Engineer: The target is the UPF0122 protein GXY21_00840 from Bacillota: MDNYSRAGILADIYGSLLTKKQFDTLCLYLYEDCSLYEISEKMGITRQAAHDIIKRSLNLLEDYEEKLAIYSKLLINRENENRIKSMILEDRIDEALTVLHEIVEN

The starting design is a 76-residue minibinder: SRARRRRDRALARLIAAKRPELKAKLAENGFPADLDRILDQIEDDPEQAQGFLDFFRRFLPDIAAIIEEDIDDVDD

Co-folded model of the target and the binder:
């Protein structure tokens, strides 16, 4: 996954933990594909300030993920779901129950 | 607005008062996170308190319930 796609996912998960200014600036950058110049005009700040806010905001998103691991856990759960679905479709029910037991225990 | 800032500070204080319960509940749910830095940020910038509550409502509702137990005290 490229950094742009990951940043968007983390912003969706943790964006409410950013200030309004940080989130609005980051959304212009990530979702509206605005240049720093366009962001500077829309937010009424300098290009350097926009760059600094984006960099800070991206670092905060990664810091929250490092501490809370919500995205990492969602990825693991999706992988386990896919494994169980595949086993059931292949009529490997005992194996599927074993994996489900491991998920519940951990 | 001054009313918004008063509510933000009241919510931040409620969250801070619940810190031991919040940390215990996260440990119980298997998250590796240390909340101390996040909770310190809320104490330093109460404007983030509503975002913190909204985040838990969405992703960790059992955690949000701890805060919501006394939410009526904030809306005075």
């Amino acid at each position: 996954m490229d950094n742009y796609s990951r940043a968007g996912i983390l912003a969706d998960i943790y964006g409410s933990l950013l200030t309004k200014k940080q989130f609005d600036t980051l959304c212009l950058y990530l979702y509206e594909d605005c240049s720093l110049y366009e962001i500077s005009e829309k937010m009424g700040i300098t290009r350097q300030a926009a760059h600094d806010i984006i960099k800070r905001s991206l670092n905060l998103l990664e810091d929250y993920e490092e501490k809370l691991a919500i995205y990492s856990k969602l990825l693991i759960n999706r992988e386990n779901e896919n494994r169980i679905k595949s086993m059931i479709l292949e009529d490997r029910i005992d194996e599927a129950l074993t994996v489900l037991h491991e998920i519940v225990e951990n | 607005s001054r009313a918004r800032r008063r509510r933000d500070r009241a919510l931040a204080r409620l969250i801070a008062a619940k810190r031991p319960e919040l940390k215990a509940k996260l440990a119980e749910n298997g998250f590796p996170a240390d909340l101390d830095r996040i909770l310190d940020q809320i104490e330093d910038d109460p404007e983030q308190a509503q975002g913190f509550l909204d985040f838990f409502r969405r992703f960790l509702p059992d955690i949000a319930a701890i805060i919501e137990e006394d939410i009526d005290d904030v809306d005075d």

Where does it sit?

Analyst: On a mostly helical site, where target I13, Y14, L17, Y64, L68 and I70 offer hydrophobic surface. Binder I38, F55 and F59 cover it, G51's backbone hydrogen-bonds to target S16, and binder R37 and R58 form salt bridges with target D63 and D12. All structures and outcomes here are computed, not measured.

Engineer: Say whether A33->I with R37->P, both in helix 2, raises binding.

Analyst: It doesn't; predicted binding is flat. I33 reaches target K67 and L68, which alanine did not, but proline gives up the bridge to target D63 and the pose shifts. Gain and loss may cancel.

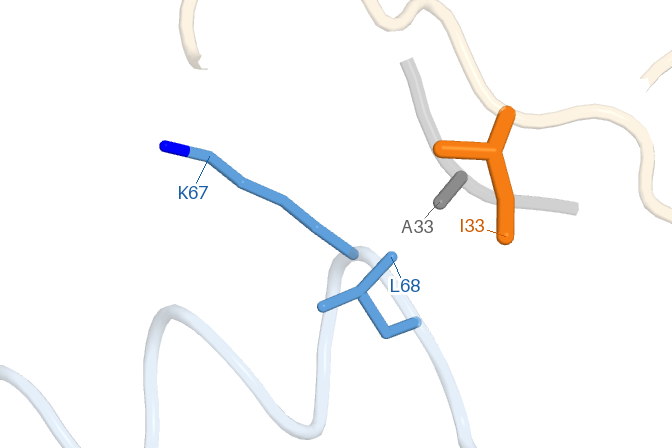
A33->I beside target K67 and L68, with the old side chain gray, the new orange and target residues blue. Dashes in these pictures mark polar contacts in a single prediction; only those that persist from model to model count as bonds in the text.

Engineer: Weaker or stronger: the binder with R13->E, L35->I and F59->H?

Analyst: Neither, as modelled, so the start remains the incumbent. Binder position 13 stays off the target, and I35 only grazes target L68. H59 keeps phenylalanine's packing against target I13 and I70 and adds a hydrogen bond to the I13 backbone.

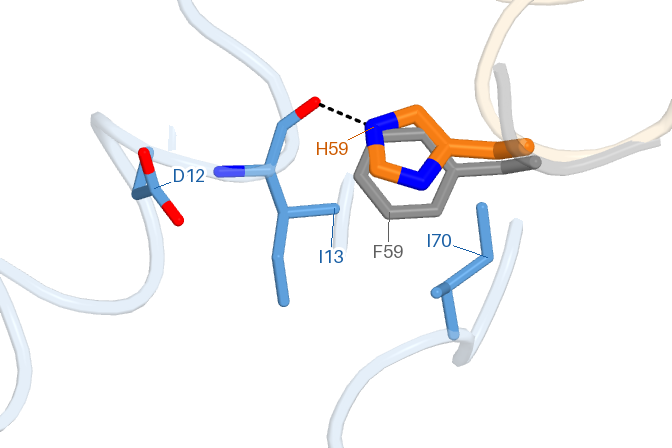
F59->H with target D12, I13 and I70.

Engineer: Does binding get worse or better with F31->Y?

Analyst: Better, the prediction says, and this becomes the incumbent. In helix 2, phenylalanine only brushes target L68 and K73. Tyrosine rests against the first and hydrogen-bonds to the second, so a ring with a polar tip seems to suit this pose.

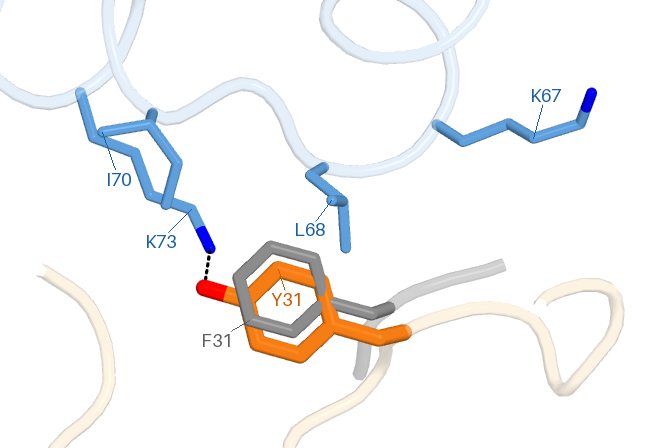
F31->Y near target L68 and K73, with the old binder laid onto the new pose.

Engineer: Would D34->Q make the binder better?

Analyst: Probably not; it is predicted to be worse. D34, in helix 2, lies against target K67, and glutamine removes a negative charge beside that lysine. That explanation is tentative, since the mutant cannot be placed reliably.

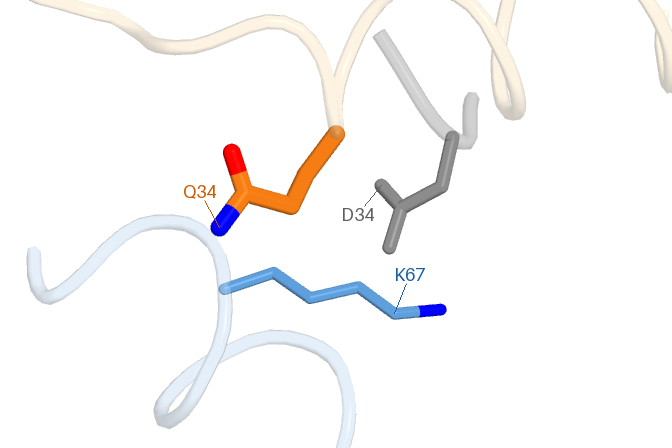
D34->Q with target K67.

Engineer: If F55->W were adopted, would it be worth keeping?

Analyst: No, predicted binding falls sharply. From helix 3, F55 nestles among target I13, Y14, L17, L68 and I70. Tryptophan yields no dependable pose and may be too bulky for that space.

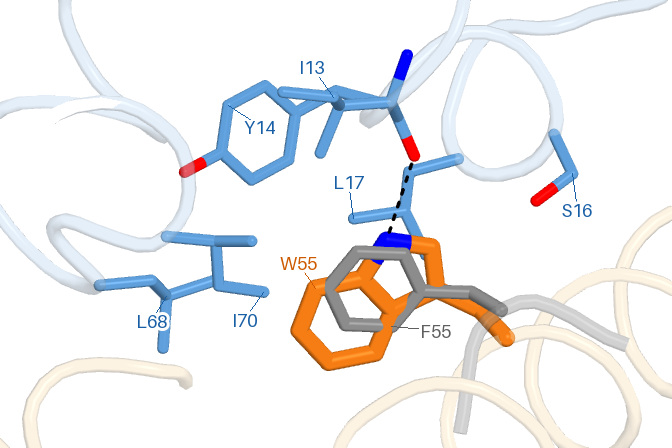
F55->W among target I13, Y14, L17, L68 and I70.

Engineer: Is the mutant with L26->F, Y31->M and F59->Y better, worse or the same as the incumbent?

Analyst: Better, by prediction, and all three carry forward. F26 gives helix 1 a new contact with target L68. M31 keeps touching that leucine but loses the bond to target K73, while Y59 still covers target I13 and I70. Elsewhere, binder Q41 and F52 engage target Y64, and binder R58 loses its bridge. No single change can take the credit.

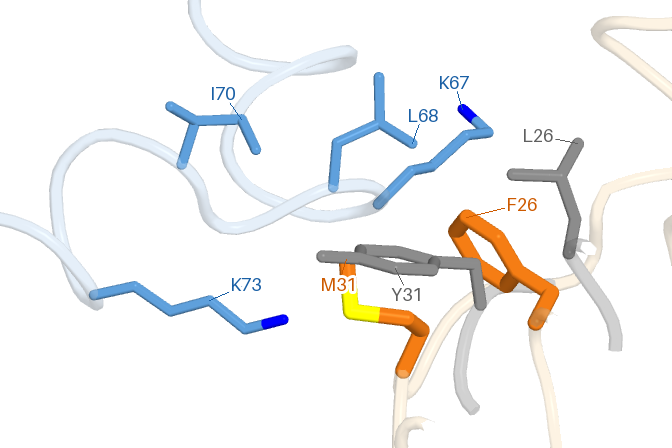
Y31->M and L26->F with target K67, L68, I70 and K73.

Engineer: Say whether R37->M with L60->K raises binding.

Analyst: It doesn't; it lowers predicted binding. R37 lies against target K67, whereas M37 merely skims target T19. Loop residue 60 moves from target I70 to L68, bringing a charge toward hydrophobic surface. The shifted pose also loses the hydrogen bond to target S16. Either change could be responsible.

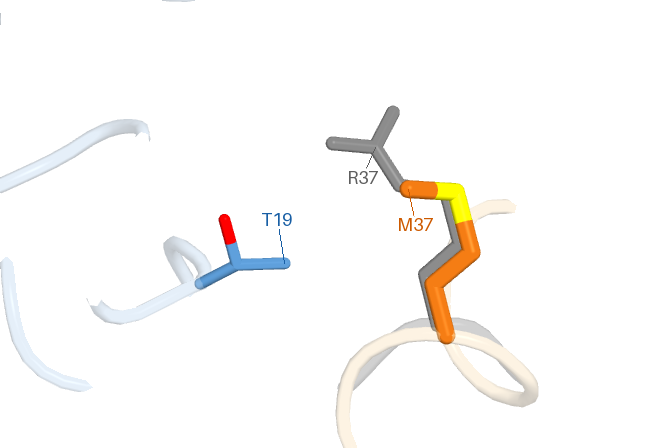
R37->M near target T19, with the old binder laid onto the new pose.

Engineer: Weaker or stronger: the binder with F26->W?

Analyst: Weaker, as computed. Tryptophan meets target L17 and Y64 instead of L68, and binder I38 also comes off target L68. The larger ring seems to push the binder into a less favorable position.

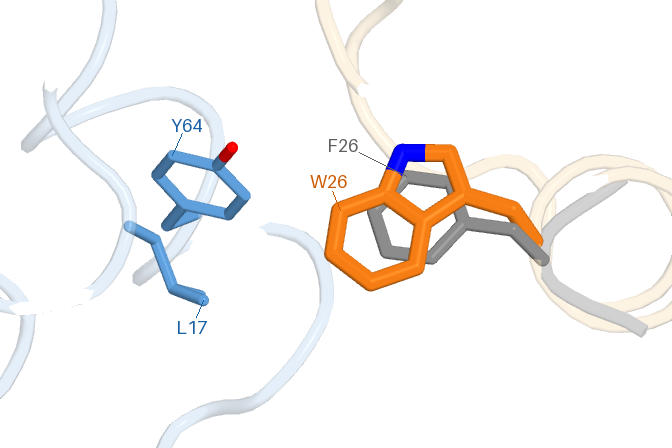
F26->W near target L17 and Y64, with the old binder laid onto the new pose.

Engineer: Does binding get worse or better with Y59->K?

Analyst: Far worse, by prediction. The tyrosine ring in helix 3 covers target I13 and I70, and a flexible, charged lysine is probably a poor partner for them. No trustworthy pose emerges to confirm that.

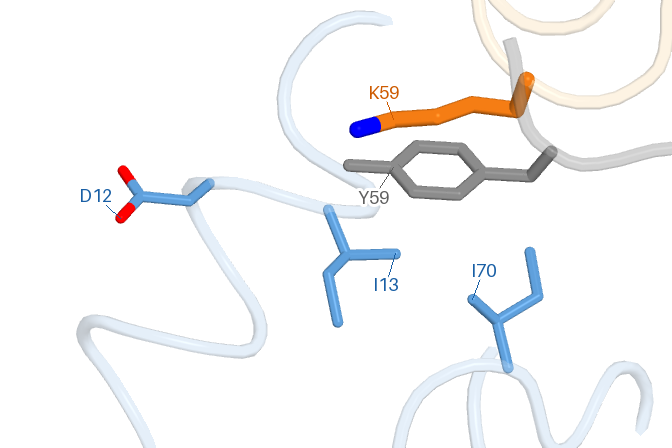
Y59->K with target D12, I13 and I70.

Engineer: Would M31->Y with A33->I make the binder better?

Analyst: Probably not; it looks worse in the model. Y31 still touches target L68, but without its earlier bond to target K73. I33 gains target Y64 and L68, while the pose shifts and binder F26 and I38 lose that leucine. New packing may be displacing old.

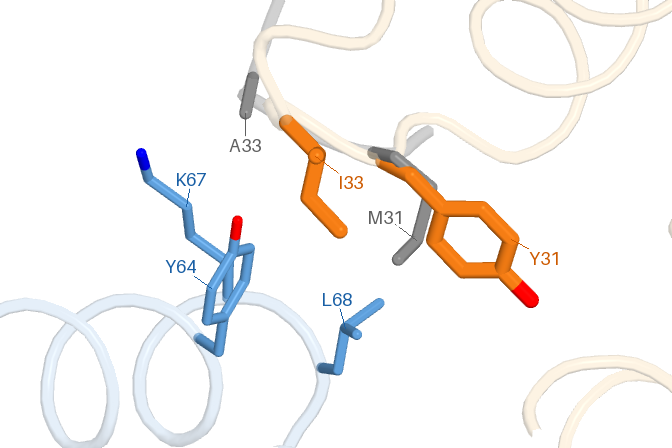
M31->Y and A33->I near target Y64, K67 and L68, with the old binder laid onto the new pose.

Engineer: If R37->K and Q48->N were adopted, would they be worth keeping?

Analyst: Not especially; expected binding barely changes. R37 touches the like-charged target K67, and Q48, in helix 3, grazes target L17. Neither replacement holds a steady contact, suggesting these interactions add little.

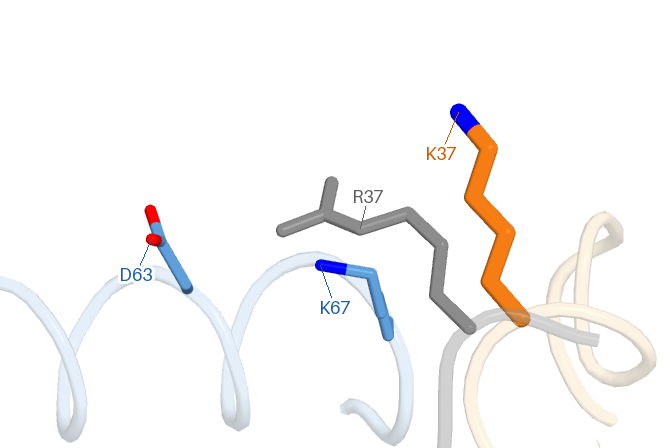
R37->K with target D63 and K67.

Engineer: Is I38->G with Y59->F better, worse or the same as the incumbent?

Analyst: About the same, as predicted. Glycine gives up packing against target K67 and L68, while F59 keeps target I13 and I70. Binder D34 and R58 gain salt bridges to target K67 and D12, perhaps offsetting the lost packing.

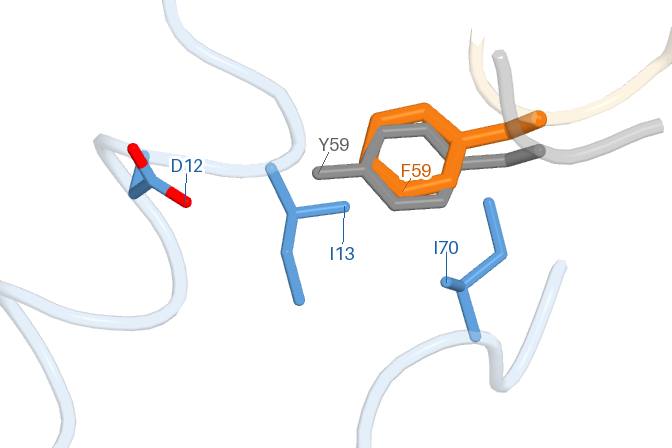
Y59->F with target D12, I13 and I70.

Engineer: Say whether M31->Q raises binding.

Analyst: It doesn't; computed binding is flat. Methionine rests on target L68, while glutamine only brushes target L68 and K73. In this pose, methionine's contact appears dispensable.

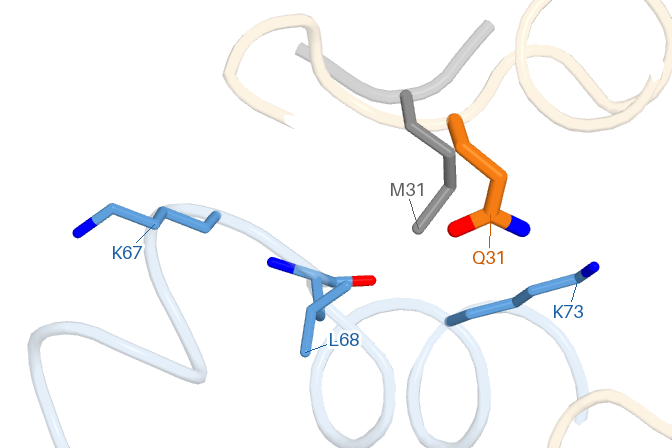
M31->Q with target K67, L68 and K73.

Engineer: Weaker or stronger: the binder with P32->D?

Analyst: Much stronger, by prediction, making it the incumbent. Proline, in helix 2, skims target E66 and K67, and aspartate has no steady contact, so direct contacts don't explain the gain. The binder resettles: N29 meets target L68 as binder F26 and I38 leave it, M31 adds target Y64 and K67, and binder R37 moves away from that lysine. Replacing proline may let the backbone adopt this fit.

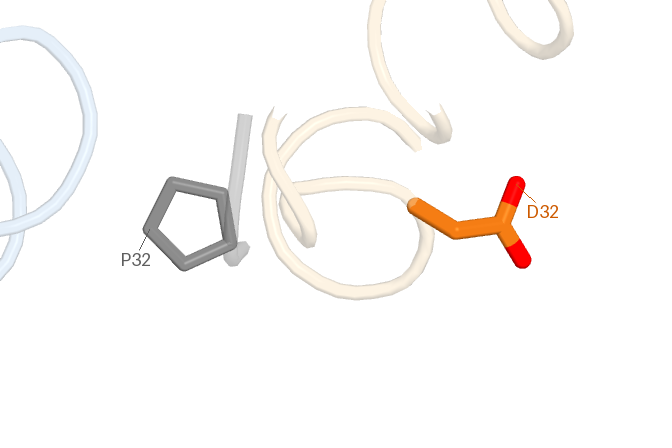
P32->D, with the old binder laid onto the new pose and no target residue close enough to draw.

Engineer: Does binding now get worse or better with M31->Y alone?

Analyst: Far worse, as modelled. Methionine now lies across target Y64, K67 and L68, whereas tyrosine reaches only target K73. The pose shifts, N29 loses its packing, and binder D34 loses its bridge to target K67. The ring that helps in the earlier setting apparently fits this one poorly.

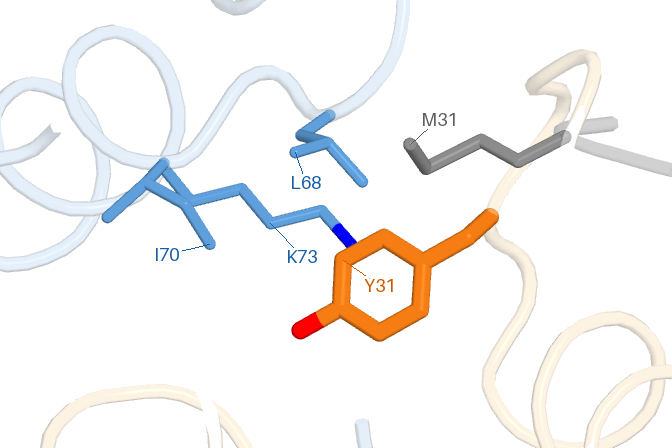
M31->Y near target L68, I70 and K73, with the old binder laid onto the new pose.

Engineer: Would N29->W with F56->L make the binder better?

Analyst: Probably, yes; predicted binding improves, and both are kept. In helix 1, W29 spans target K67 and L68, where asparagine meets only the leucine. Binder position 56 has no steady contact either way. The broad ring is a plausible cause, but neither change is tested alone.

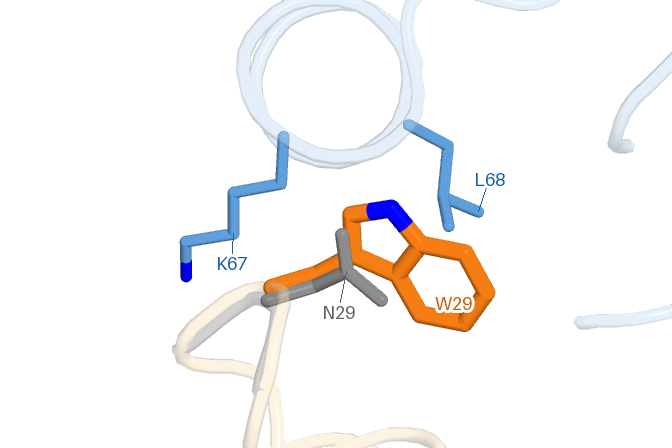
N29->W with target K67 and L68.

Engineer: Which design is best overall?

Analyst: That last mutant, predicted to bind far better than the start. It carries L26->F, N29->W, F31->M, P32->D, F56->L and F59->Y: SRARRRRDRALARLIAAKRPELKAKFAEWGMDADLDRILDQIEDDPEQAQGFLDFLRRYLPDIAAIIEEDIDDVDD

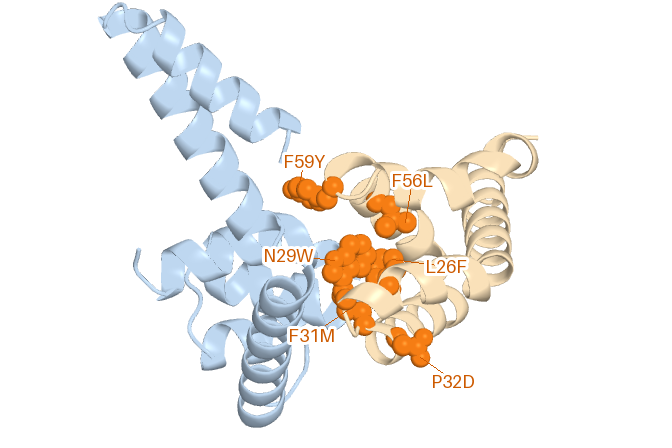
The final complex, with the target pale blue, the binder pale orange and side chains that differ from the start as orange spheres.

Engineer: What does this target want from a binder?

Analyst: The predictions favor hydrophobic cover over two patches. Around target I13 and I70, that means phenylalanine at binder position 55 and an aromatic ring at 59. Around target Y64, K67 and L68, it means flexible M31 and broad W29, in the pose that comes with aspartate at 32. Acidic binder D34 pairs with target K67, and G51's backbone bonds to target S16.

They disfavor tryptophan at binder 26 or 55, lysine at 59, glutamine at 34, and tyrosine at 31 once methionine is closely packed there. Several changes move the whole binder, so each side chain is best judged in its current pose.